Engineer: The target is bacterial 2-C-methyl-D-erythritol 2,4-cyclodiphosphate synthase, and the binder is a 64-residue minibinder.

Target sequence: MYRVGNGFDVHKFIKGKKLIIGGVAIDYEFGLEAHSDGDVLLHAICDALLGAVSEKDIGFHFPDTDKKWESVSSLELLKNVYELIKTKGFVLNNIDSIIIAEEPKISPYIDHMRNKIAKTLNTNIDCVSVKATTTERLGFTGRKEGIASQAIVMLRKTDE

Starting design: GKEKEKEVAMEIFRILSKMGQYAAIIGVIAADDNSPAARKLIRHYARKYAKEARKLRRVIRENS

A model of the two together, with the target as the first chain:
Amino acid sequence: MYRVGNGFDVHKFIKGKKLIIGGVAIDYEFGLEAHSDGDVLLHAICDALLGAVSEKDIGFHFPDTDKKWESVSSLELLKNVYELIKTKGFVLNNIDSIIIAEEPKISPYIDHMRNKIAKTLNTNIDCVSVKATTTERLGFTGRKEGIASQAIVMLRKTDE
Amino acid sequence: GKEKEKEVAMEIFRILSKMGQYAAIIGVIAADDNSPAARKLIRHYARKYAKEARKLRRVIRENS
Repeated sequence: MYRVGNGFDVHKFIKGKKLIIGGVAIDYEFGLEAHSDGDVLLHAICDALLGAVSEKDIGFHFPDTDKKWESVSSLELLKNVYELIKTKGFVLNNIDSIIIAEEPKISPYIDHMRNKIAKTLNTNIDCVSVKATTTERLGFTGRKEGIASQAIVMLRKTDE
Repeated sequence: GKEKEKEVAMEIFRILSKMGQYAAIIGVIAADDNSPAARKLIRHYARKYAKEARKLRRVIRENS
């Protein structure tokens, strides 16, 4: 049995914060505005995983008001989401994701992101696809106002 | 049997992944850019989305 989940996230740029995407620190003058580390890619992946098992979104499971999650990295959130997925009798089949950003250039960091995600999910790096695109200077990402990410995941039911 | 079910599931996933990507790009542009250039790029991705949707219908029809 296979299940599919979809996730989408967006954050606007803010000064004075480190830019973290896919668990990787990126050299840029802005970070992303969020209560967390603002990792737009990992948040999209978490929502896709939760959606695949008909769970509520990341904000329900890891609320901003809970001290337990206030300083936790998005990689740690991803690990906890995947533990929840496994308790429901599923394992990751694969991830396909995209980062939508005009700046900074994402391509130099993609393999590092894939490695961090695969390690956190205890899966093969070949199961984790991360892509990047601009919107050709159009829309809020094209105006460099923020970054968006979309992810789709496939889960398979563990066999007896 | 199970080998064919896996192959169909993987093909459906690839199609859905592309459709989701195109929809996300459209959404990012359309949220607050109504320029002629934005509409042209949106139409480009909408055509790619429609092509994948036709592919999906064919895959489902041929494997049902």

What is the site like?

Analyst: It spans several strands, neighboring loops and a helical stretch. All structures and outcomes here are computed rather than measured, each effect coming from a comparison of predicted interfaces.

Engineer: The first trial puts threonine in place of the binder's Phe13, tyrosine in place of Ser17 and valine in place of Ala37. Phe13 rests on the target's Asn94, Asp96, Ile152, Val153 and Met154, Ser17 hydrogen-bonds to that Asp96, and Ala37 meets target Leu138. Would this make the binder better?

Analyst: Probably not; it looks far worse. No reliable pose emerges, and the substitutions' effects can't be separated. The start remains the working design.

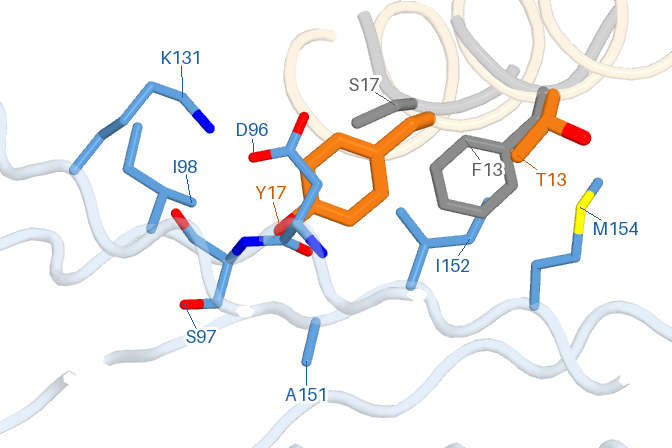
Threonine in place of Phe13 and tyrosine in place of Ser17, overlaid on the earlier pose, with old side chains gray, new ones orange and target residues, including Asp96 and Ile152, blue. The close-ups each come from a single predicted structure, whose polar contacts are dashed; the description keeps to bonds found in a majority of the models.

Engineer: Estimate how glutamate in place of Ala37, against target Leu138, affects binding.

Analyst: It likely maintains it. Glutamate only grazes Leu138, suggesting that this contact matters little. Alanine stays.

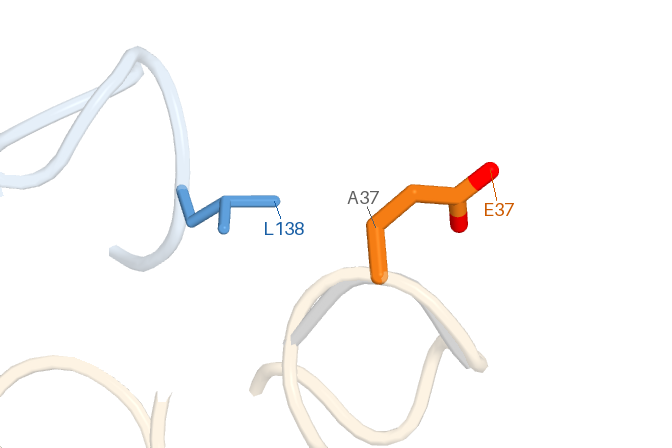
Glutamate in place of Ala37, beside target Leu138.

Engineer: Next come glycine in place of Val28, glutamate in place of Asp32 and alanine in place of Leu41. On the target, Val28 contacts Phe8, Ile100, Phe140 and Thr141, Asp32 salt-bridges Arg143, and Leu41 covers Thr135, Glu136 and Leu138. Is this a gain-of-binding variant?

Analyst: No, a large loss is predicted, with no dependable pose. Shrinking nonpolar side chains may leave gaps, though the blame can't be apportioned.

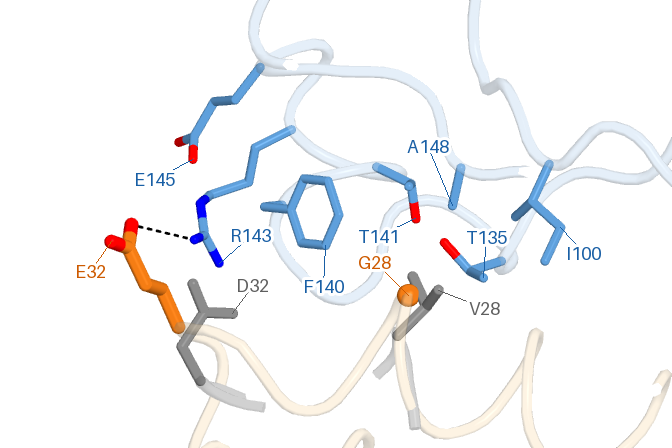
Glycine in place of Val28 and glutamate in place of Asp32, near target Phe140 and Arg143.

Engineer: Take isoleucine in place of Lys6, tyrosine in place of Phe13 and alanine in place of Ile29. The originals respectively brush target Tyr2, lie on the strands and meet target Thr135. Stronger or weaker?

Analyst: Much weaker, by prediction. The binder's placement is uncertain, so contacts can't explain why.

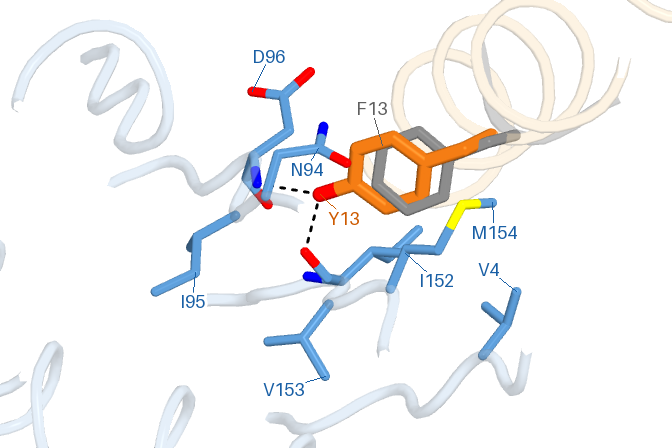
Tyrosine in place of Phe13, near target Asn94, Ile152 and Met154.

Engineer: Is isoleucine in place of Phe13 alone, on the patch around target Ile152, an improvement?

Analyst: No, it's a predicted step backward, without a trustworthy pose. Isoleucine is also hydrophobic, so the patch probably prefers the ring's breadth and flatness.

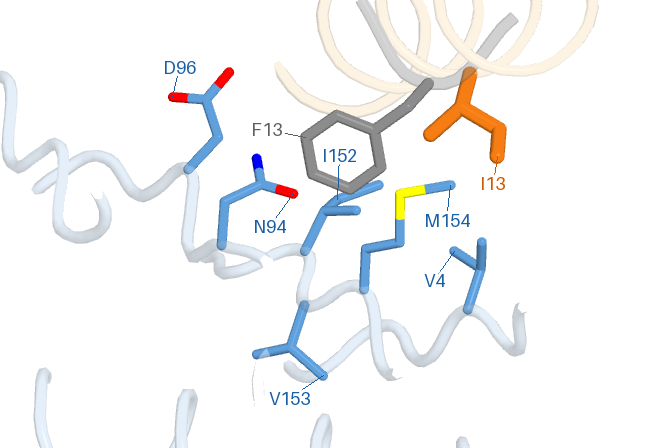
Isoleucine in place of Phe13, near target Val4, Ile152 and Met154.

Engineer: Consider serine in place of Phe13, threonine in place of Val28 and tyrosine in place of Leu41, where the originals touch target Ile152, Phe140 and Leu138 respectively. Does that reduce affinity?

Analyst: Yes, predicted affinity decreases, and the pose is unresolved. Hydroxyls may suit these largely nonpolar contacts poorly, but no substitution is isolated.

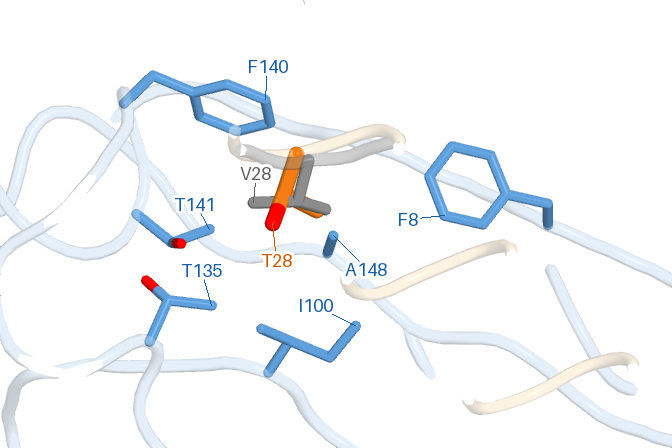
Threonine in place of Val28, near target Phe8, Ile100 and Phe140.

Engineer: Would serine in place of Lys6, which skims target Tyr2, make the binder better?

Analyst: Probably not; it looks unchanged. Serine hydrogen-bonds to Tyr2, and binder Phe13 reaches target Val4. The new bond may merely replace one with water. Lysine stays.

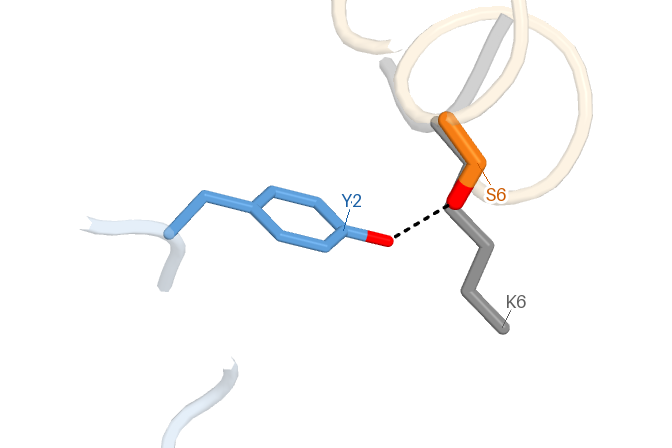
Serine in place of Lys6, beside target Tyr2.

Engineer: Estimate the effect of tyrosine in place of Phe13, tyrosine in place of Ile25 and tryptophan in place of Ile29. On the target, Phe13 covers the Ile152 patch, Ile25 meets Ile100 and Thr133, and Ile29 meets Thr135.

Analyst: They likely impair binding severely. No clear pose forms; the combined bulk may crowd the interface.

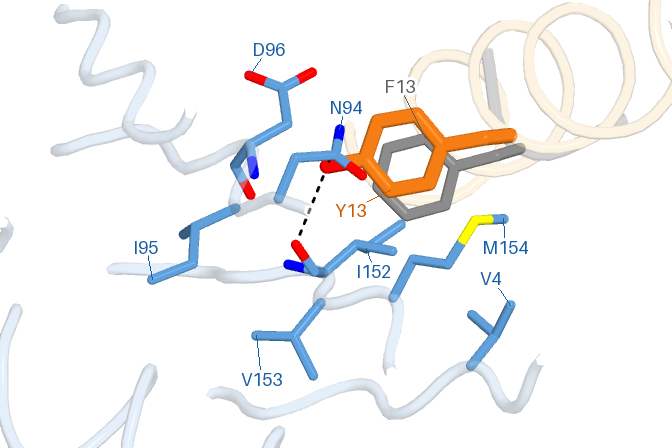
Tyrosine in place of Phe13, near target Asp96 and Ile152.

Engineer: Binder Asp32 pairs with target Arg143, close to the like-charged Glu145. Does glutamate in place of Asp32, alone, count as a gain?

Analyst: No, it's predicted to lose binding, and the pose is unreliable. Charge is preserved, so the extra length may fit poorly between those neighbors.

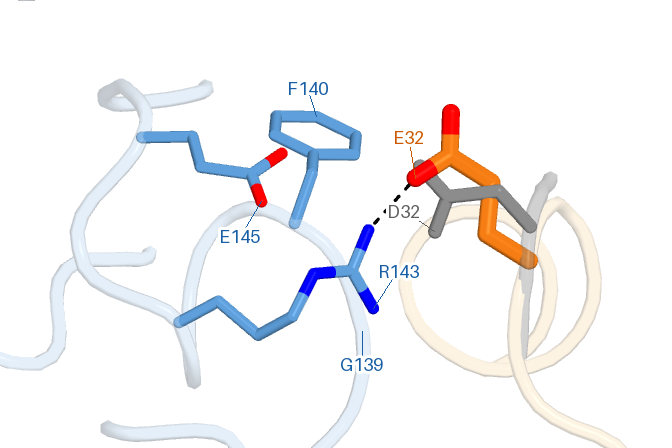
Glutamate in place of Asp32, near target Arg143 and Glu145.

Engineer: Now take isoleucine in place of Ala9, alanine in place of Ser17 and alanine in place of Gly20. On the target, Ala9 touches Tyr2, Ser17 hydrogen-bonds to Asp96, and Gly20 grazes Gln150. Stronger or weaker?

Analyst: Much stronger, by prediction, and this becomes the working design. Ile9 spans target Tyr2 and Met154, Ala17 rests against Asp96 without the hydrogen bond, and Ala20 brushes target Asn6 and Gln150. Binder Phe13 trades target Asp96 for Val4. Added nonpolar contact and a steadier helix may both contribute.

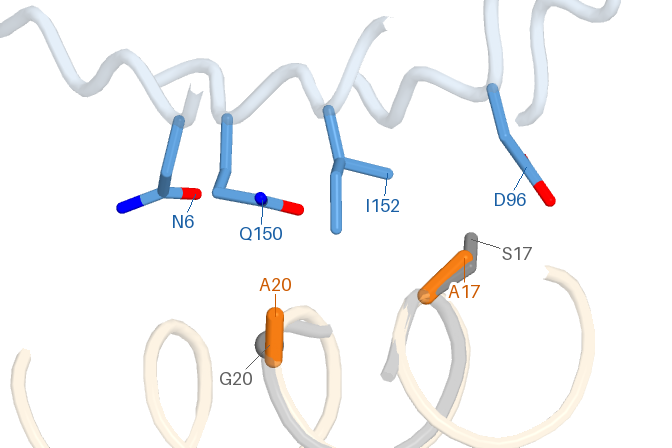
Alanine in place of both Ser17 and Gly20, near target Asn6, Asp96 and Gln150.

Engineer: Is glycine back in place of Ala20, which lightly contacts target Asn6 and Gln150, an improvement?

Analyst: No, it's a large predicted step backward. Only the faint Gln150 contact remains. This isolates Ala20 as important, perhaps because alanine stabilizes a helix better than flexible glycine.

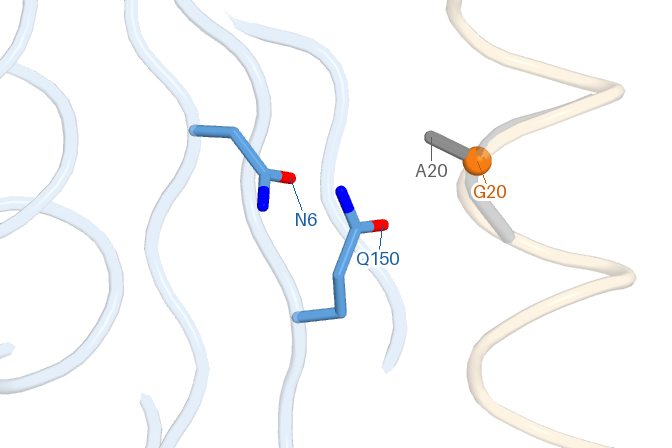
Glycine in place of Ala20, near target Asn6 and Gln150.

Engineer: Does histidine in place of Ile25, which lies against target Ile100 and Thr133, reduce affinity?

Analyst: Yes, computed affinity falls sharply. Histidine keeps only Thr133. Binder Val28 also loses Ile100, binder Gln21 loses a hydrogen bond to target Lys131, and Phe13 shifts from target Val4 to Asp96. A polar ring probably fits this spot badly.

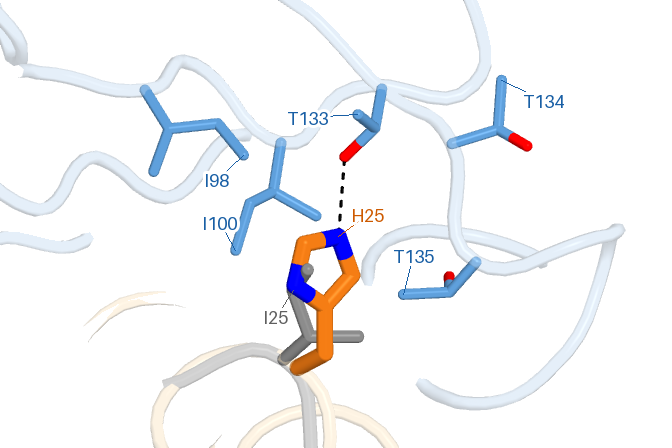
Histidine in place of Ile25, near target Ile100 and Thr133.

Engineer: The next trial has isoleucine in place of Met10, alanine in place of Val28 and aspartate in place of Leu41. On the target, Met10 skims Asn93, Asn94 and Met154, Val28 sits by Phe140, and Leu41 by Glu136 and Leu138. Would the binder be better?

Analyst: Probably not; it looks far worse and lacks a credible pose. Lost packing and a negative charge near Glu136 are possible causes.

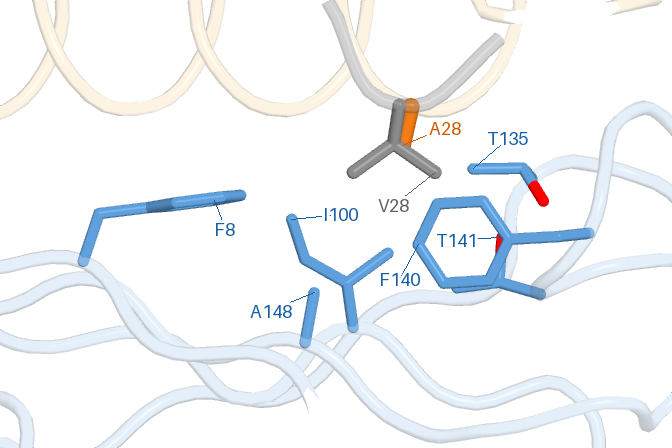
Alanine in place of Val28, near target Phe8, Ile100 and Phe140.

Engineer: Estimate the effect of aspartate in place of Ala38, which just reaches target Leu138.

Analyst: It likely impairs binding greatly. Aspartate grazes target Leu138 and Gly139, while binder Asp33 loses its hydrogen bond to the Gly139 backbone and Val28 loses target Phe8. The added charge may disturb how the binder meets this loop.

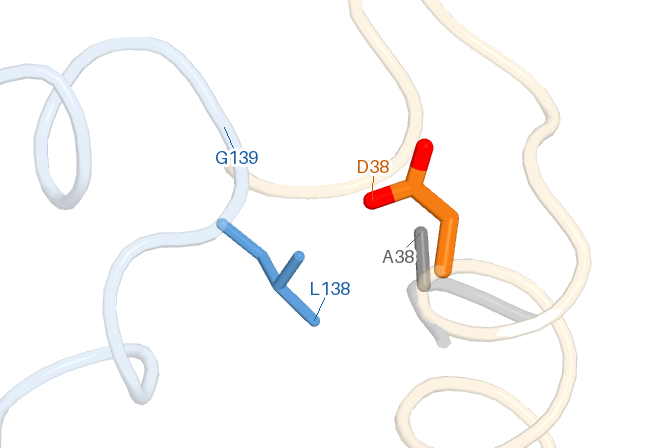
Aspartate in place of Ala38, near target Leu138 and Gly139.

Engineer: Consider leucine in place of Phe13, histidine in place of Gln21 and tryptophan in place of Tyr45. On the target, Phe13 covers the Ile152 patch, Gln21 touches Ile98 and hydrogen-bonds to Asp96 and Lys131, and Tyr45 brushes Thr133. Does this variant gain binding?

Analyst: No, a heavy loss is expected, with no settled pose. Losing the phenyl ring or glutamine's hydrogen bonds could contribute.

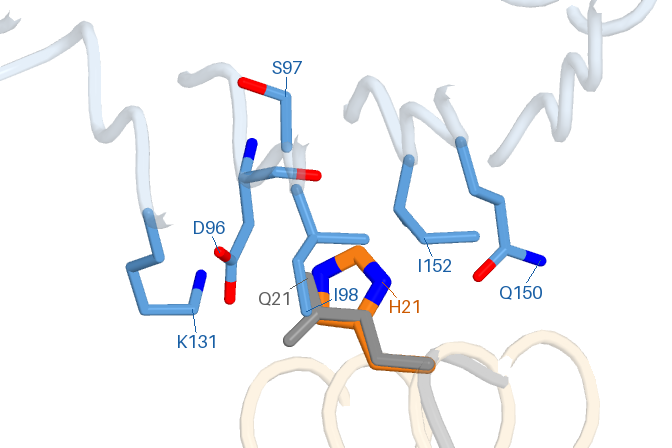
Histidine in place of Gln21, near target Asp96, Ile98 and Lys131.

Engineer: Binder Ala24 nestles against target Phe8 and Gln150. With glycine in place of Ala24, is binding stronger or weaker?

Analyst: Far weaker, as modelled. Glycine only skims those residues and target Ile100, although binder Ala20 gains a backbone hydrogen bond to Gln150. The methyl probably supplies both packing and helix stability.

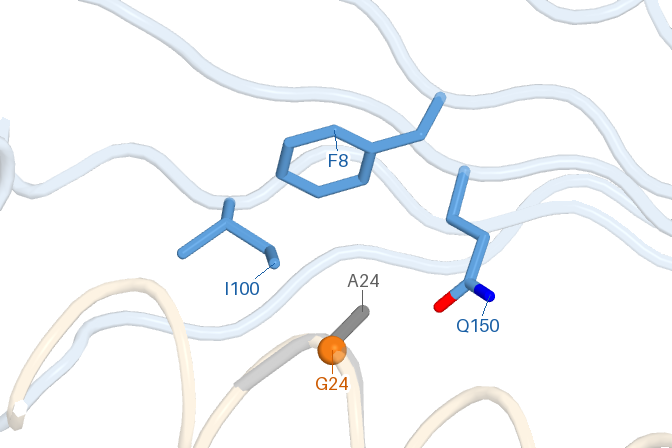
Glycine in place of Ala24, near target Phe8, Ile100 and Gln150.

Engineer: Is methionine in place of Ile25, against target Ile100 and Thr133, an improvement?

Analyst: No, it's a major predicted setback. Methionine keeps both contacts and adds target Thr135, so contacts don't explain it. As histidine also fares badly, isoleucine's compact, branched shape may matter.

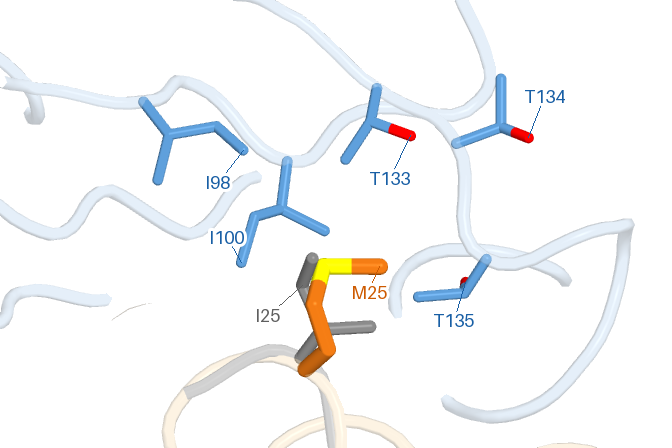
Methionine in place of Ile25, near target Ile100, Thr133 and Thr135.

Engineer: Does methionine in place of Asp32, the salt-bridge partner of target Arg143, reduce affinity?

Analyst: Yes, predicted affinity drops steeply. A backbone hydrogen bond to Arg143 replaces the bridge, Leu41 loses target Thr135, and Phe13 regains target Asp96. Together with the glutamate trial, this suggests that both charge and short reach matter.

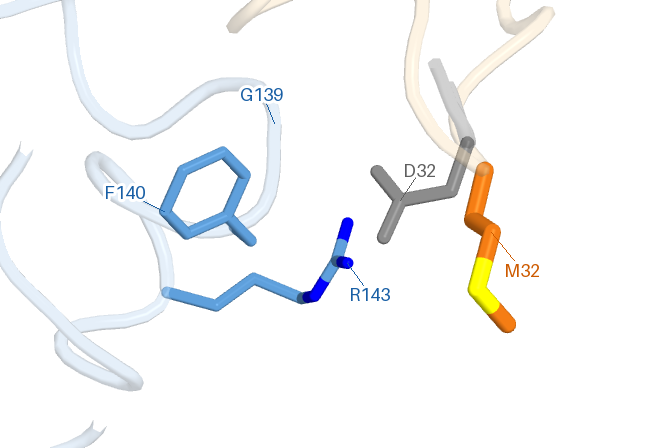
Methionine in place of Asp32, near target Phe140 and Arg143.

Engineer: Would valine in place of Ile42, which has no consistent target contact, make the binder better?

Analyst: Probably, yes, and it joins the working design. Valine makes no lasting contact either, though Phe13 regains target Asp96. The effect may be indirect, through how the binder's helices sit together.

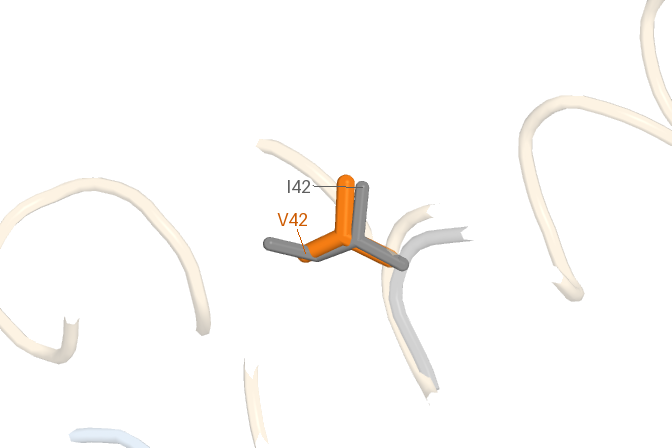
Valine in place of Ile42, with no target residue near enough to draw.

Engineer: Which design is best overall?

Analyst: The one carrying Ile9, Ala17, Ala20 and Val42. It is predicted to be far better than the start, with a confidently modelled interface.

Final design: GKEKEKEVIMEIFRILAKMAQYAAIIGVIAADDNSPAARKLVRHYARKYAKEARKLRRVIRENS

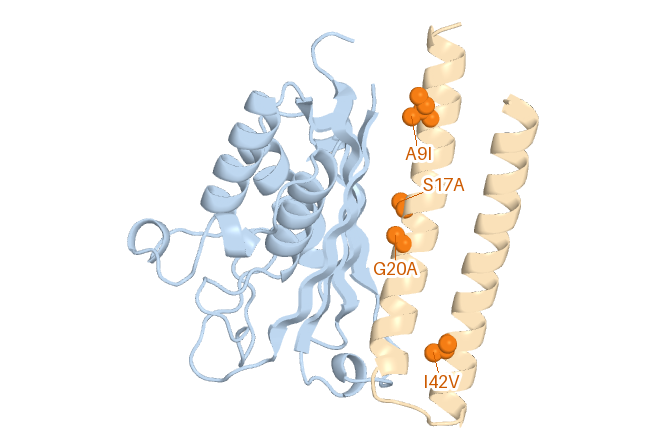
The final complex, target pale blue and binder pale orange, with side chains that differ from the start as orange spheres.

Engineer: What does this target want from a binder?

Analyst: The predictions favor a first helix that fits closely against the strands. It offers aromatic Phe13 to the target's Ile152 patch, branched Ile25 to target Ile100, and alanine rather than glycine at positions 20 and 24, near target Gln150. The binder's nonpolar Ile9, Val28, Ile29 and Leu41 and hydrogen-bonding Gln21 also line the interface, though none is tested alone. In the binder's loop, short, acidic Asp32 is favored opposite target Arg143, and in its second helix, valine at 42.

The predictions argue against removing the ring at binder position 13, placing histidine or methionine at 25, lengthening or neutralizing Asp32, and putting aspartate at 38.